Q: The target is holo-[acyl-carrier-protein] synthase from Propionibacteriales: MRLLPGTDIIEIERVHRLIEGGEDAFLARWFTDAERAYCSGKAHPAAHYAARLAAKEAVAKAVRWQWTGPVPWRDIEVLHDEGGAPLVRLTGQVADWAATQSVTVVEISLSHSRQHATAVAIATQG

The starting nanobody is: EVQLVESGGGLVQAGGSLRLSCVASGIDFLSYAMAWYRQPPGNERDWVATIKDGETQYADSVKGRFTVSRDNAKNTLYLQMNSLEPEDTATYYCWDFLLQIWGQGTLVTVSS

Backbone model:
């Protein structure tokens, strides 16, 4: 069994500007309907979107996604358990890739300050 | 509307060099991860090079000949192409991993 880490950090203001500049198109490319419903219902949607964007990037790094083609970001979905803790669900091309890498589970943790959102992902291989 | 615009293509003799540019408009920065692709006539779009967080990766067919770089002050991504071969003939596109958009392409023709 091997643990493969991935981490990412994103400026919340950059995400805010992307949402303002092309809100529906940008959001649809990155986020599922469930993720958009969750984040848009928050008092500060940009921070929650930034955390999920960081999480998706951290997961891609942890599963060693190849940066040789477009990344299907909607295939990496951030959900919550009944206690409110974040979970990640892999679908589609990302799930297929993770299987070829013998990745069985991916776990995440999120955090943010006023200015930045960060995420850590741990993929269990084997 | 955010757009990527490629330029710098043209006709060049084998062994020659070209420098391609990709400029983002409608936004004041490029994402941290960008790539070049190419589409040879009658074929699918193939990955060429990626720059991510200052690290670069290249397709085997272009290693040692092509260099991807960026100038954040000019909001521009570059592809320096040296020792060009007829097989490099293609329409070259830039790709932004954050915005997930393509440019419109610039044609490179390498004559033998």
């Amino acid at each position: 069994m091997r643990l493969l880490p991935g981490t990412d950090i994103i400026e919340i203001e950059r995400v805010h500007r992307l949402i303002e500049g092309g809100e529906d198109a940008f959001l649809a490319r990155w986020f599922t309907d469930a993720e958009r419903a969750y984040c848009s219902g928050k008092a500060h949607p940009a921070a929650h979107y930034a955390a999920r964007l960081a999480a998706k990037e951290a997961v891609a790094k942890a599963v060693r996604w190849q940066w040789t083609g477009p990344v299907p970001w909607r295939d990496i979905e951030v959900l919550h358990d009944e206690g409110g803790a974040p979970l990640v669900r892999l679908t589609g091309q990302v799930a297929d890739w993770a299987a070829t890498q013998s990745v069985t589970v991916v776990e995440i943790s999120l955090s943010h300050s006023r200015q930045h959102a960060t995420a850590v992902a741990i993929a269990t291989q084997g | 509307e955010v757009q990527l615009v490629e330029s710098g293509g043209g006709l060049v003799q084998a062994g020659g060099s070209l420098r391609l540019s990709c400029v983002a408009s409608g936004i004041d920065f490029l994402s941290y991860a960008m790539a070049w692709y190419r589409q040879p006539p009658g074929n699918e779009r193939d990955w060429v090079a990626t720059i991510k967080d200052g690290e670069t990766q290249y397709a085997d067919s272009v290693k040692g000949r092509f260099t991807v770089s960026r100038d954040n002050a000019k909001n521009t991504l570059y592809l320096q192409m040296n020792s060009l071969e007829p097989e490099d003939t293609a329409t070259y596109y830039c790709w932004d991993f954050l915005l997930q958009i393509w440019g419109q392409g610039t044609l490179v023709t390498v004559s033998s």

A: Every structure here, and every gain, loss or lack of change, is computed rather than measured.

Q: Numbering each chain sequentially, what does D28→Y + Y32→F + F97→P do to the nanobody?

A: Computed binding goes down. The mutations fall in CDR1 and CDR3, but neither version has a reliable placement on the target, so contacts cannot explain the drop. The starting design remains the reference, the best so far, on which each step builds.

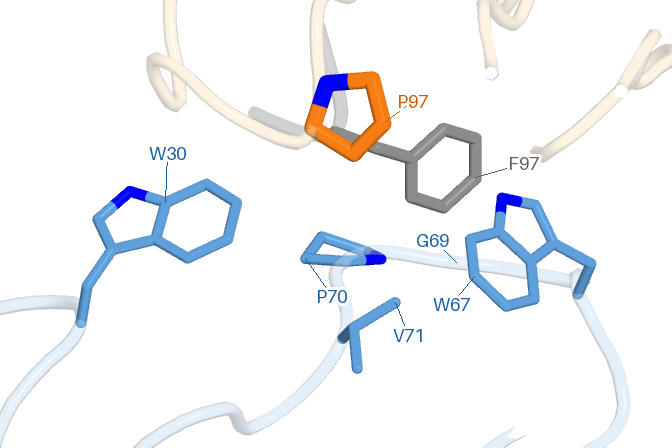
Binder F97→P near target W67, G69 and P70, with the old side chain gray, the new one orange and target residues blue. Dashes in these pictures mark polar contacts in a single prediction; the text follows the consensus of the predictions, so the two can differ.

Q: What about I27→T + F29→G + F97→E?

A: Computed binding is essentially unchanged. These mutations remove hydrophobic bulk from CDR1 and CDR3, but the placement is still too uncertain to interpret. None is kept.

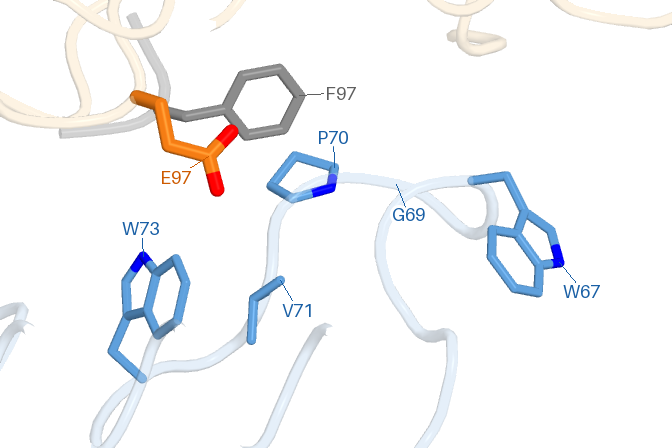
Binder F97→E near target W67, V71 and W73.

Q: And Q57→W, in CDR2?

A: This is expected to be a stronger binder, and it becomes the reference. The nanobody now has a credible pose, with the new tryptophan grazing target W67. A broad aromatic ring suits such a neighbor, although so light a contact hardly explains the whole gain.

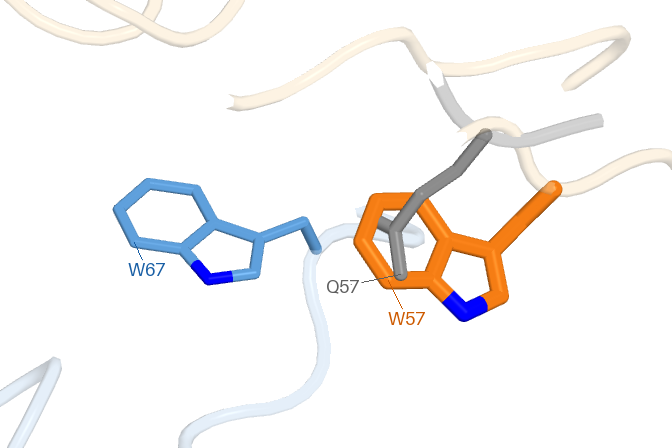
Binder Q57→W beside target W67.

Q: How does Y32→A + K52→V + Q100→E fare?

A: Computed binding goes up, and all three are carried forward. In CDR3, E100 keeps the glutamine's hydrogen bond to target W73 and replaces its other contacts with a salt bridge to target R29. In CDR2, V52 lies against target W67, as the lysine did, and also against K61. In CDR1, A32 brushes target D8, where the tyrosine had no lasting contact.

Nearby, binder D53 gains a salt bridge to target K61, perhaps helped by removing the positive charge at 52. Some packing on target G69 and P70 is lost. Better charge matching is a plausible reason for the gain, but no mutation can be credited alone.

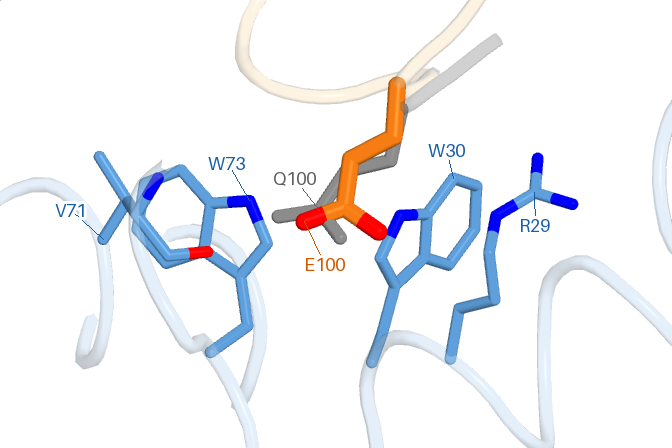
Binder Q100→E near target R29 and W73.

Q: What happens with F29→G + V52→Y?

A: The variant is expected to be a weaker binder, so the reference stands. Binder F29 rests on target R14, which glycine scarcely reaches. Y52 keeps the packing on target K61 and W67 and adds a hydrogen bond to D8, while binder D28 gains a salt bridge to target R17. These additions may not make up for the lost ring and a more flexible CDR1.

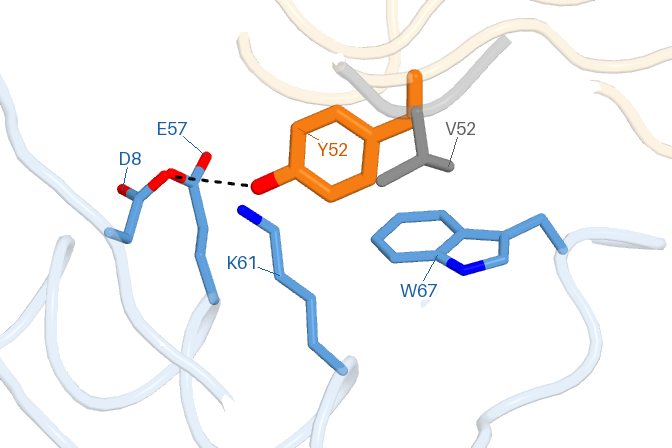
Binder V52→Y among target D8, K61 and W67.

Q: And F29→L + V52→D + I101→L?

A: Computed binding falls sharply, and no dependable pose remains. In the reference, binder F29 packs against target R14, V52 against K61 and W67, and I101 against F26. Aspartate could in principle pair with the lysine, but it is a poor substitute for valine beside a tryptophan ring. Either leucine may also contribute. All three are dropped.

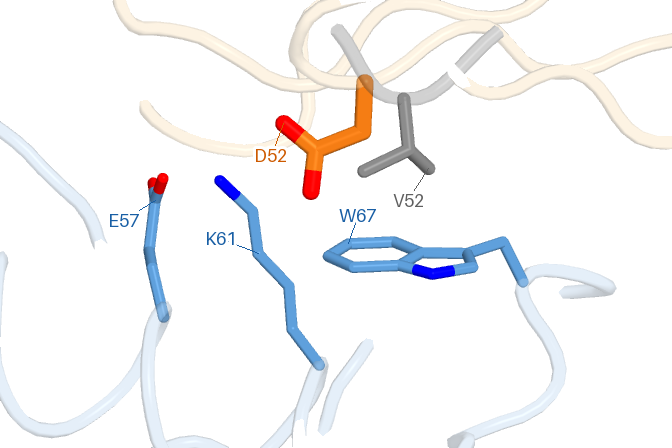
Binder V52→D near target E57, K61 and W67.

Q: What does F29→L + D53→E give?

A: It is expected to be a much weaker binder, with no trustworthy placement, and is set aside. Binder D53 forms a salt bridge with target K61 while sitting close to the negative target D8, so a longer acid might upset that balance. However, F29→L also appears in the previous step, and losing the ring against target R14 could matter in both.

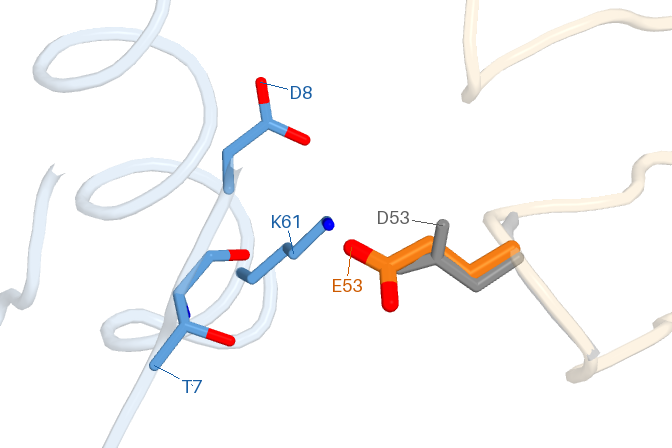
Binder D53→E near target D8 and K61, overlaid on the earlier design's pose.

Q: How about D28→E + F97→D?

A: There is a large drop in computed binding, and the pose becomes uncertain. Binder D28 has a backbone hydrogen bond with target R14. Binder F97 packs against target W67 and has a backbone hydrogen bond with W73. Putting a charge in place of that ring seems the likelier problem, though the pair is not separated. The reference stays.

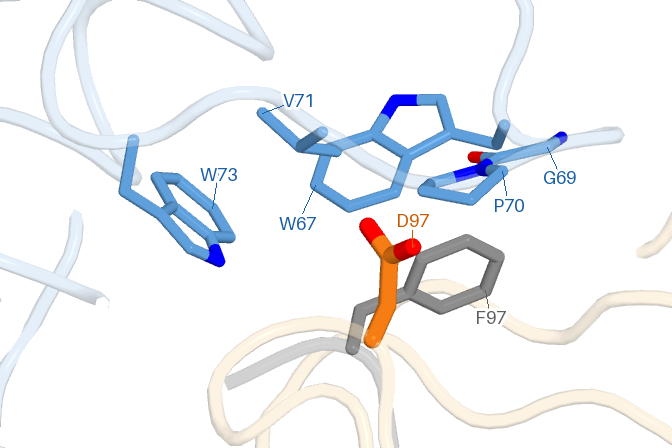
Binder F97→D near target W67 and W73, overlaid on the earlier design's pose.

Q: What about V52→I on its own?

A: Computed binding goes down steeply, so valine is retained. Isoleucine adds only one carbon, yet the model no longer places the nanobody with confidence. Valine's spot against target K61 and W67 may demand a particular shape. Simple crowding is an incomplete explanation, since the larger tyrosine keeps both contacts in an earlier variant.

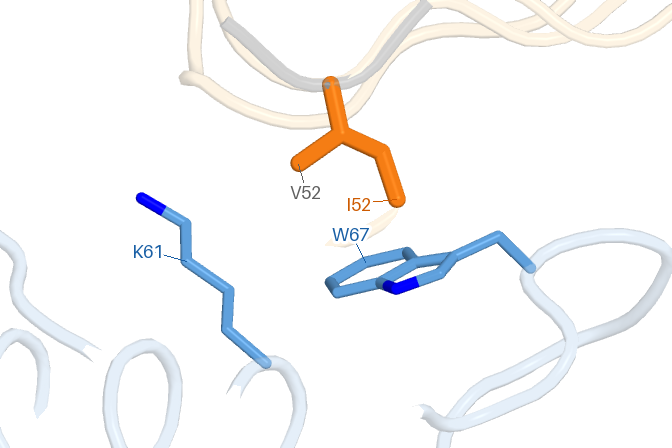
Binder V52→I beside target K61 and W67, overlaid on the earlier design's pose.

Q: What comes of L30→Y + T50→S + L98→Y?

A: This is expected to be a weaker binder and is not kept. Y30 engages target R14 more fully than leucine does. In CDR3, Y98 gains a hydrogen bond to target E57 and packing on W30, but leaves L53. In CDR2, S50 preserves the hydrogen bond to the backbone of target W67 but, lacking threonine's methyl group, loses the packing there.

Binder Y37 also loses its hydrogen bond to the backbone of target T68, and binder D53 approaches the like-charged target E57. These costs may outweigh the new contacts.

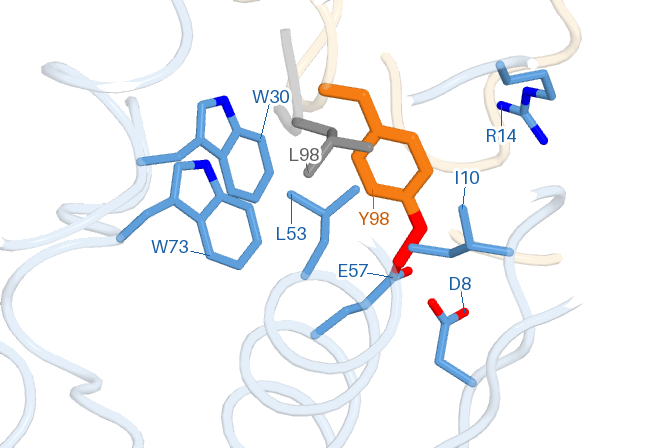
Binder L98→Y near target W30, L53 and E57.

Q: And D28→N + E55→Y?

A: Computed binding rises sharply, making this the reference. N28 packs against target R14 in place of the aspartate's backbone hydrogen bond. CDR1 settles differently: binder F29 trades its packing on R14 for a backbone hydrogen bond, and binder L30 lies against target R14 and W30.

Position 55, in CDR2, has no persistent target contact before or after. Removing two negative charges may help near target D8 and E57, but the contacts do not clearly account for so large a gain.

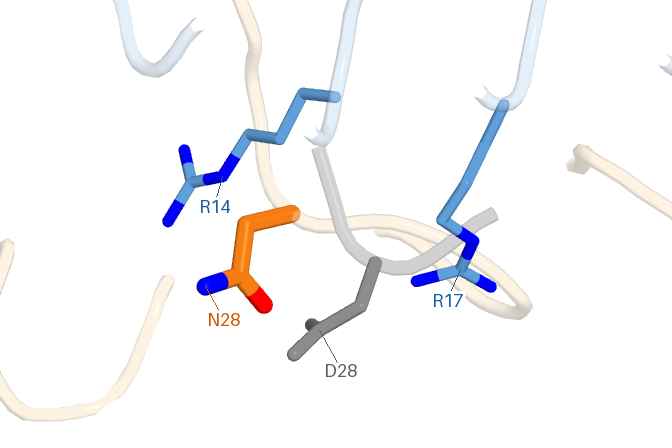
Binder D28→N near target R14 and R17.

Q: What does N28→D + A32→S do?

A: It is expected to be a stronger binder, and both mutations are kept. The restored D28 retains the packing on target R14 and adds a salt bridge to it. A32 has a backbone hydrogen bond with target E57, whereas S32 hydrogen-bonds to target D8 and K61. A small hydroxyl can both donate and accept, which suits this acid and base. The result also suggests that asparagine at 28 is not essential to the preceding gain.

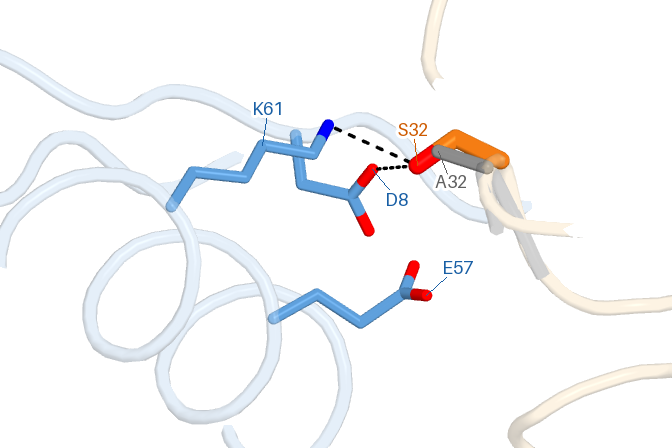
Binder A32→S among target D8, E57 and K61.

Q: How does F97→M + L98→Q turn out?

A: Computed binding drops heavily, leaving no reliable pose, and the reference holds. Binder F97 lies against target W67, and L98 against W30, E57 and W73. Methionine lacks the flat ring, and glutamine brings a polar amide between tryptophans. Either could loosen this patch and its backbone hydrogen bonds to target W30 and W73.

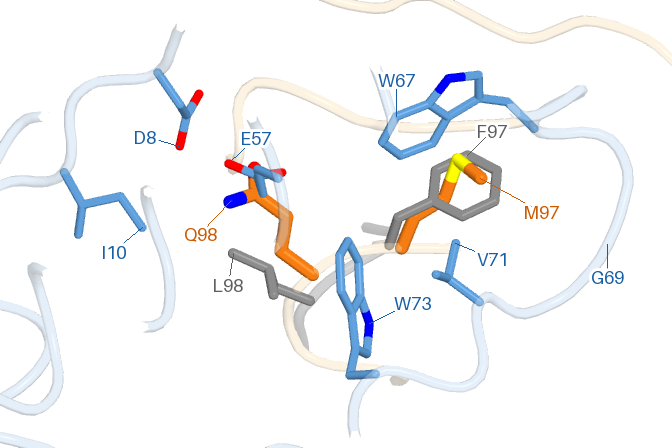
Binder F97→M + L98→Q near target E57, W67 and W73, overlaid on the earlier design's pose.

Q: What about S32→A + T50→A?

A: A much weaker binder is expected, with its placement unresolved, so both are discarded. Each removes a hydroxyl: binder S32 bonds to target D8 and K61, and T50 bonds to the backbone of target W67 as well as packing on that residue. Earlier references hold a pose with A32, which points toward T50→A or the combined loss.

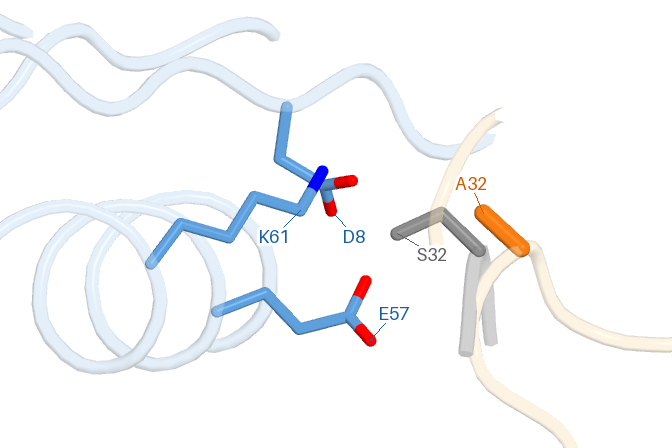
Binder S32→A near target D8 and K61, overlaid on the earlier design's pose.

Q: And T50→M + D53→N?

A: Computed binding goes far down, and the model cannot settle on a pose. Methionine cannot supply the hydroxyl that binder T50 offers the backbone of target W67, and neutral asparagine cannot reproduce the salt bridge from binder D53 to target K61. Either loss could be responsible. The reference is unchanged.

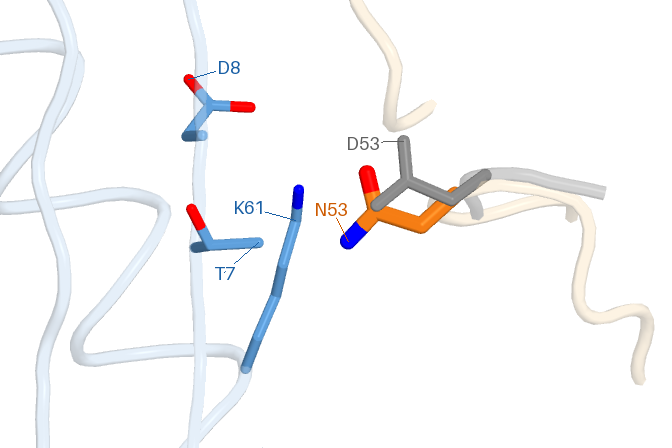
Binder D53→N near target D8 and K61, overlaid on the earlier design's pose.

Q: What follows from L98→Y + E100→Q?

A: The variant is expected to bind far more weakly, lacks a convincing pose and is dropped. Glutamine removes the charge that pairs binder E100 with target R29, and tyrosine may fit less well than leucine against target W30, E57 and W73. Each residue appears separately in earlier designs that have a pose, so the combination or its new surroundings may matter.

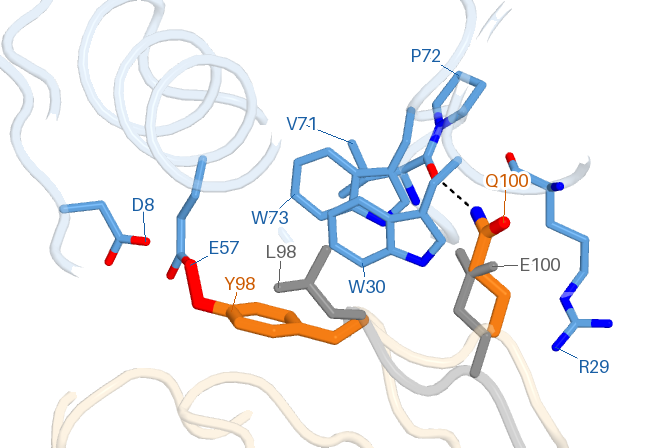
Binder L98→Y + E100→Q near target R29, W30 and W73.

Q: How does L30→I + S31→W + S32→A fare?

A: Computed binding falls a long way, although a pose survives. Binder L30 packs on target R14 and W30, whereas I30 only skims R14. W31 packs against target I10 and R14 but gives up serine's hydrogen bond to E57, and A32 loses the bonds to target D8 and K61. Binder F29 gains packing on target R14 and L18, while D28 loses its packing on R14. Added hydrophobic contact seems a poor exchange for the serines' hydrogen bonds, and the reference stays.

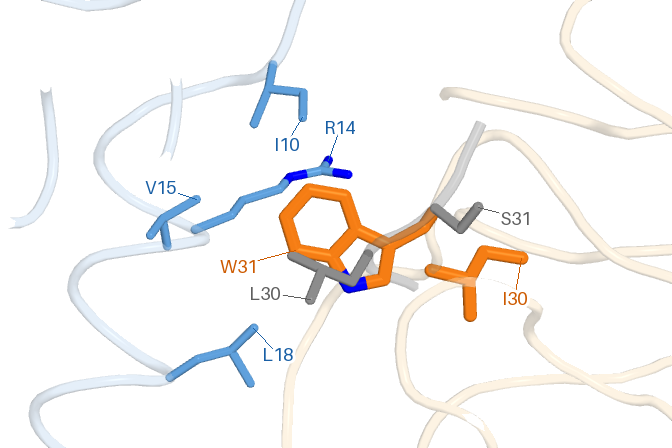
Binder L30→I + S31→W near target I10 and R14, with the old binder overlaid on the new pose.

Q: Which design is best overall?

A: It is the reference reached with N28→D + A32→S, expected to be a much stronger binder than the start and modelled with a confident interface. Its net mutations are Y32→S + K52→V + E55→Y + Q57→W + Q100→E.

Its sequence is: EVQLVESGGGLVQAGGSLRLSCVASGIDFLSSAMAWYRQPPGNERDWVATIVDGYTWYADSVKGRFTVSRDNAKNTLYLQMNSLEPEDTATYYCWDFLLEIWGQGTLVTVSS

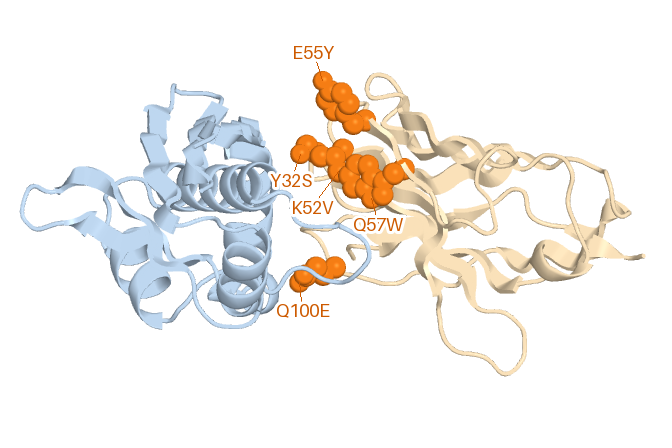
The final complex, with the target pale blue, the binder pale orange and side chains that differ from the start as orange spheres.

Q: What does this target want from a binder?

A: The predictions favor hydrophobic cover for its tryptophans. Binder A33, T50, V52, W57 and F97 surround target W67, while L98 lies against target W30 and W73. Binder L30 also covers target W30, and I27 and L99 meet target L18 and F26. Framework Y37 and W47 hold target T68.

They also favor matched polar partners: acids at binder 28, 53 and 100 for target R14, K61 and R29, serines at 31 and 32 for target E57, D8 and K61, and threonine at 50 for the backbone of target W67. Y55 belongs to the best design but has no clear contact role.

The predictions argue against stripping those hydroxyls, neutralizing D53 or E100, replacing F29, or putting polar side chains at 97 and 98, though this evidence comes from combined mutations. The cleanest warning is at binder 52, where even isoleucine in place of valine sharply lowers computed binding.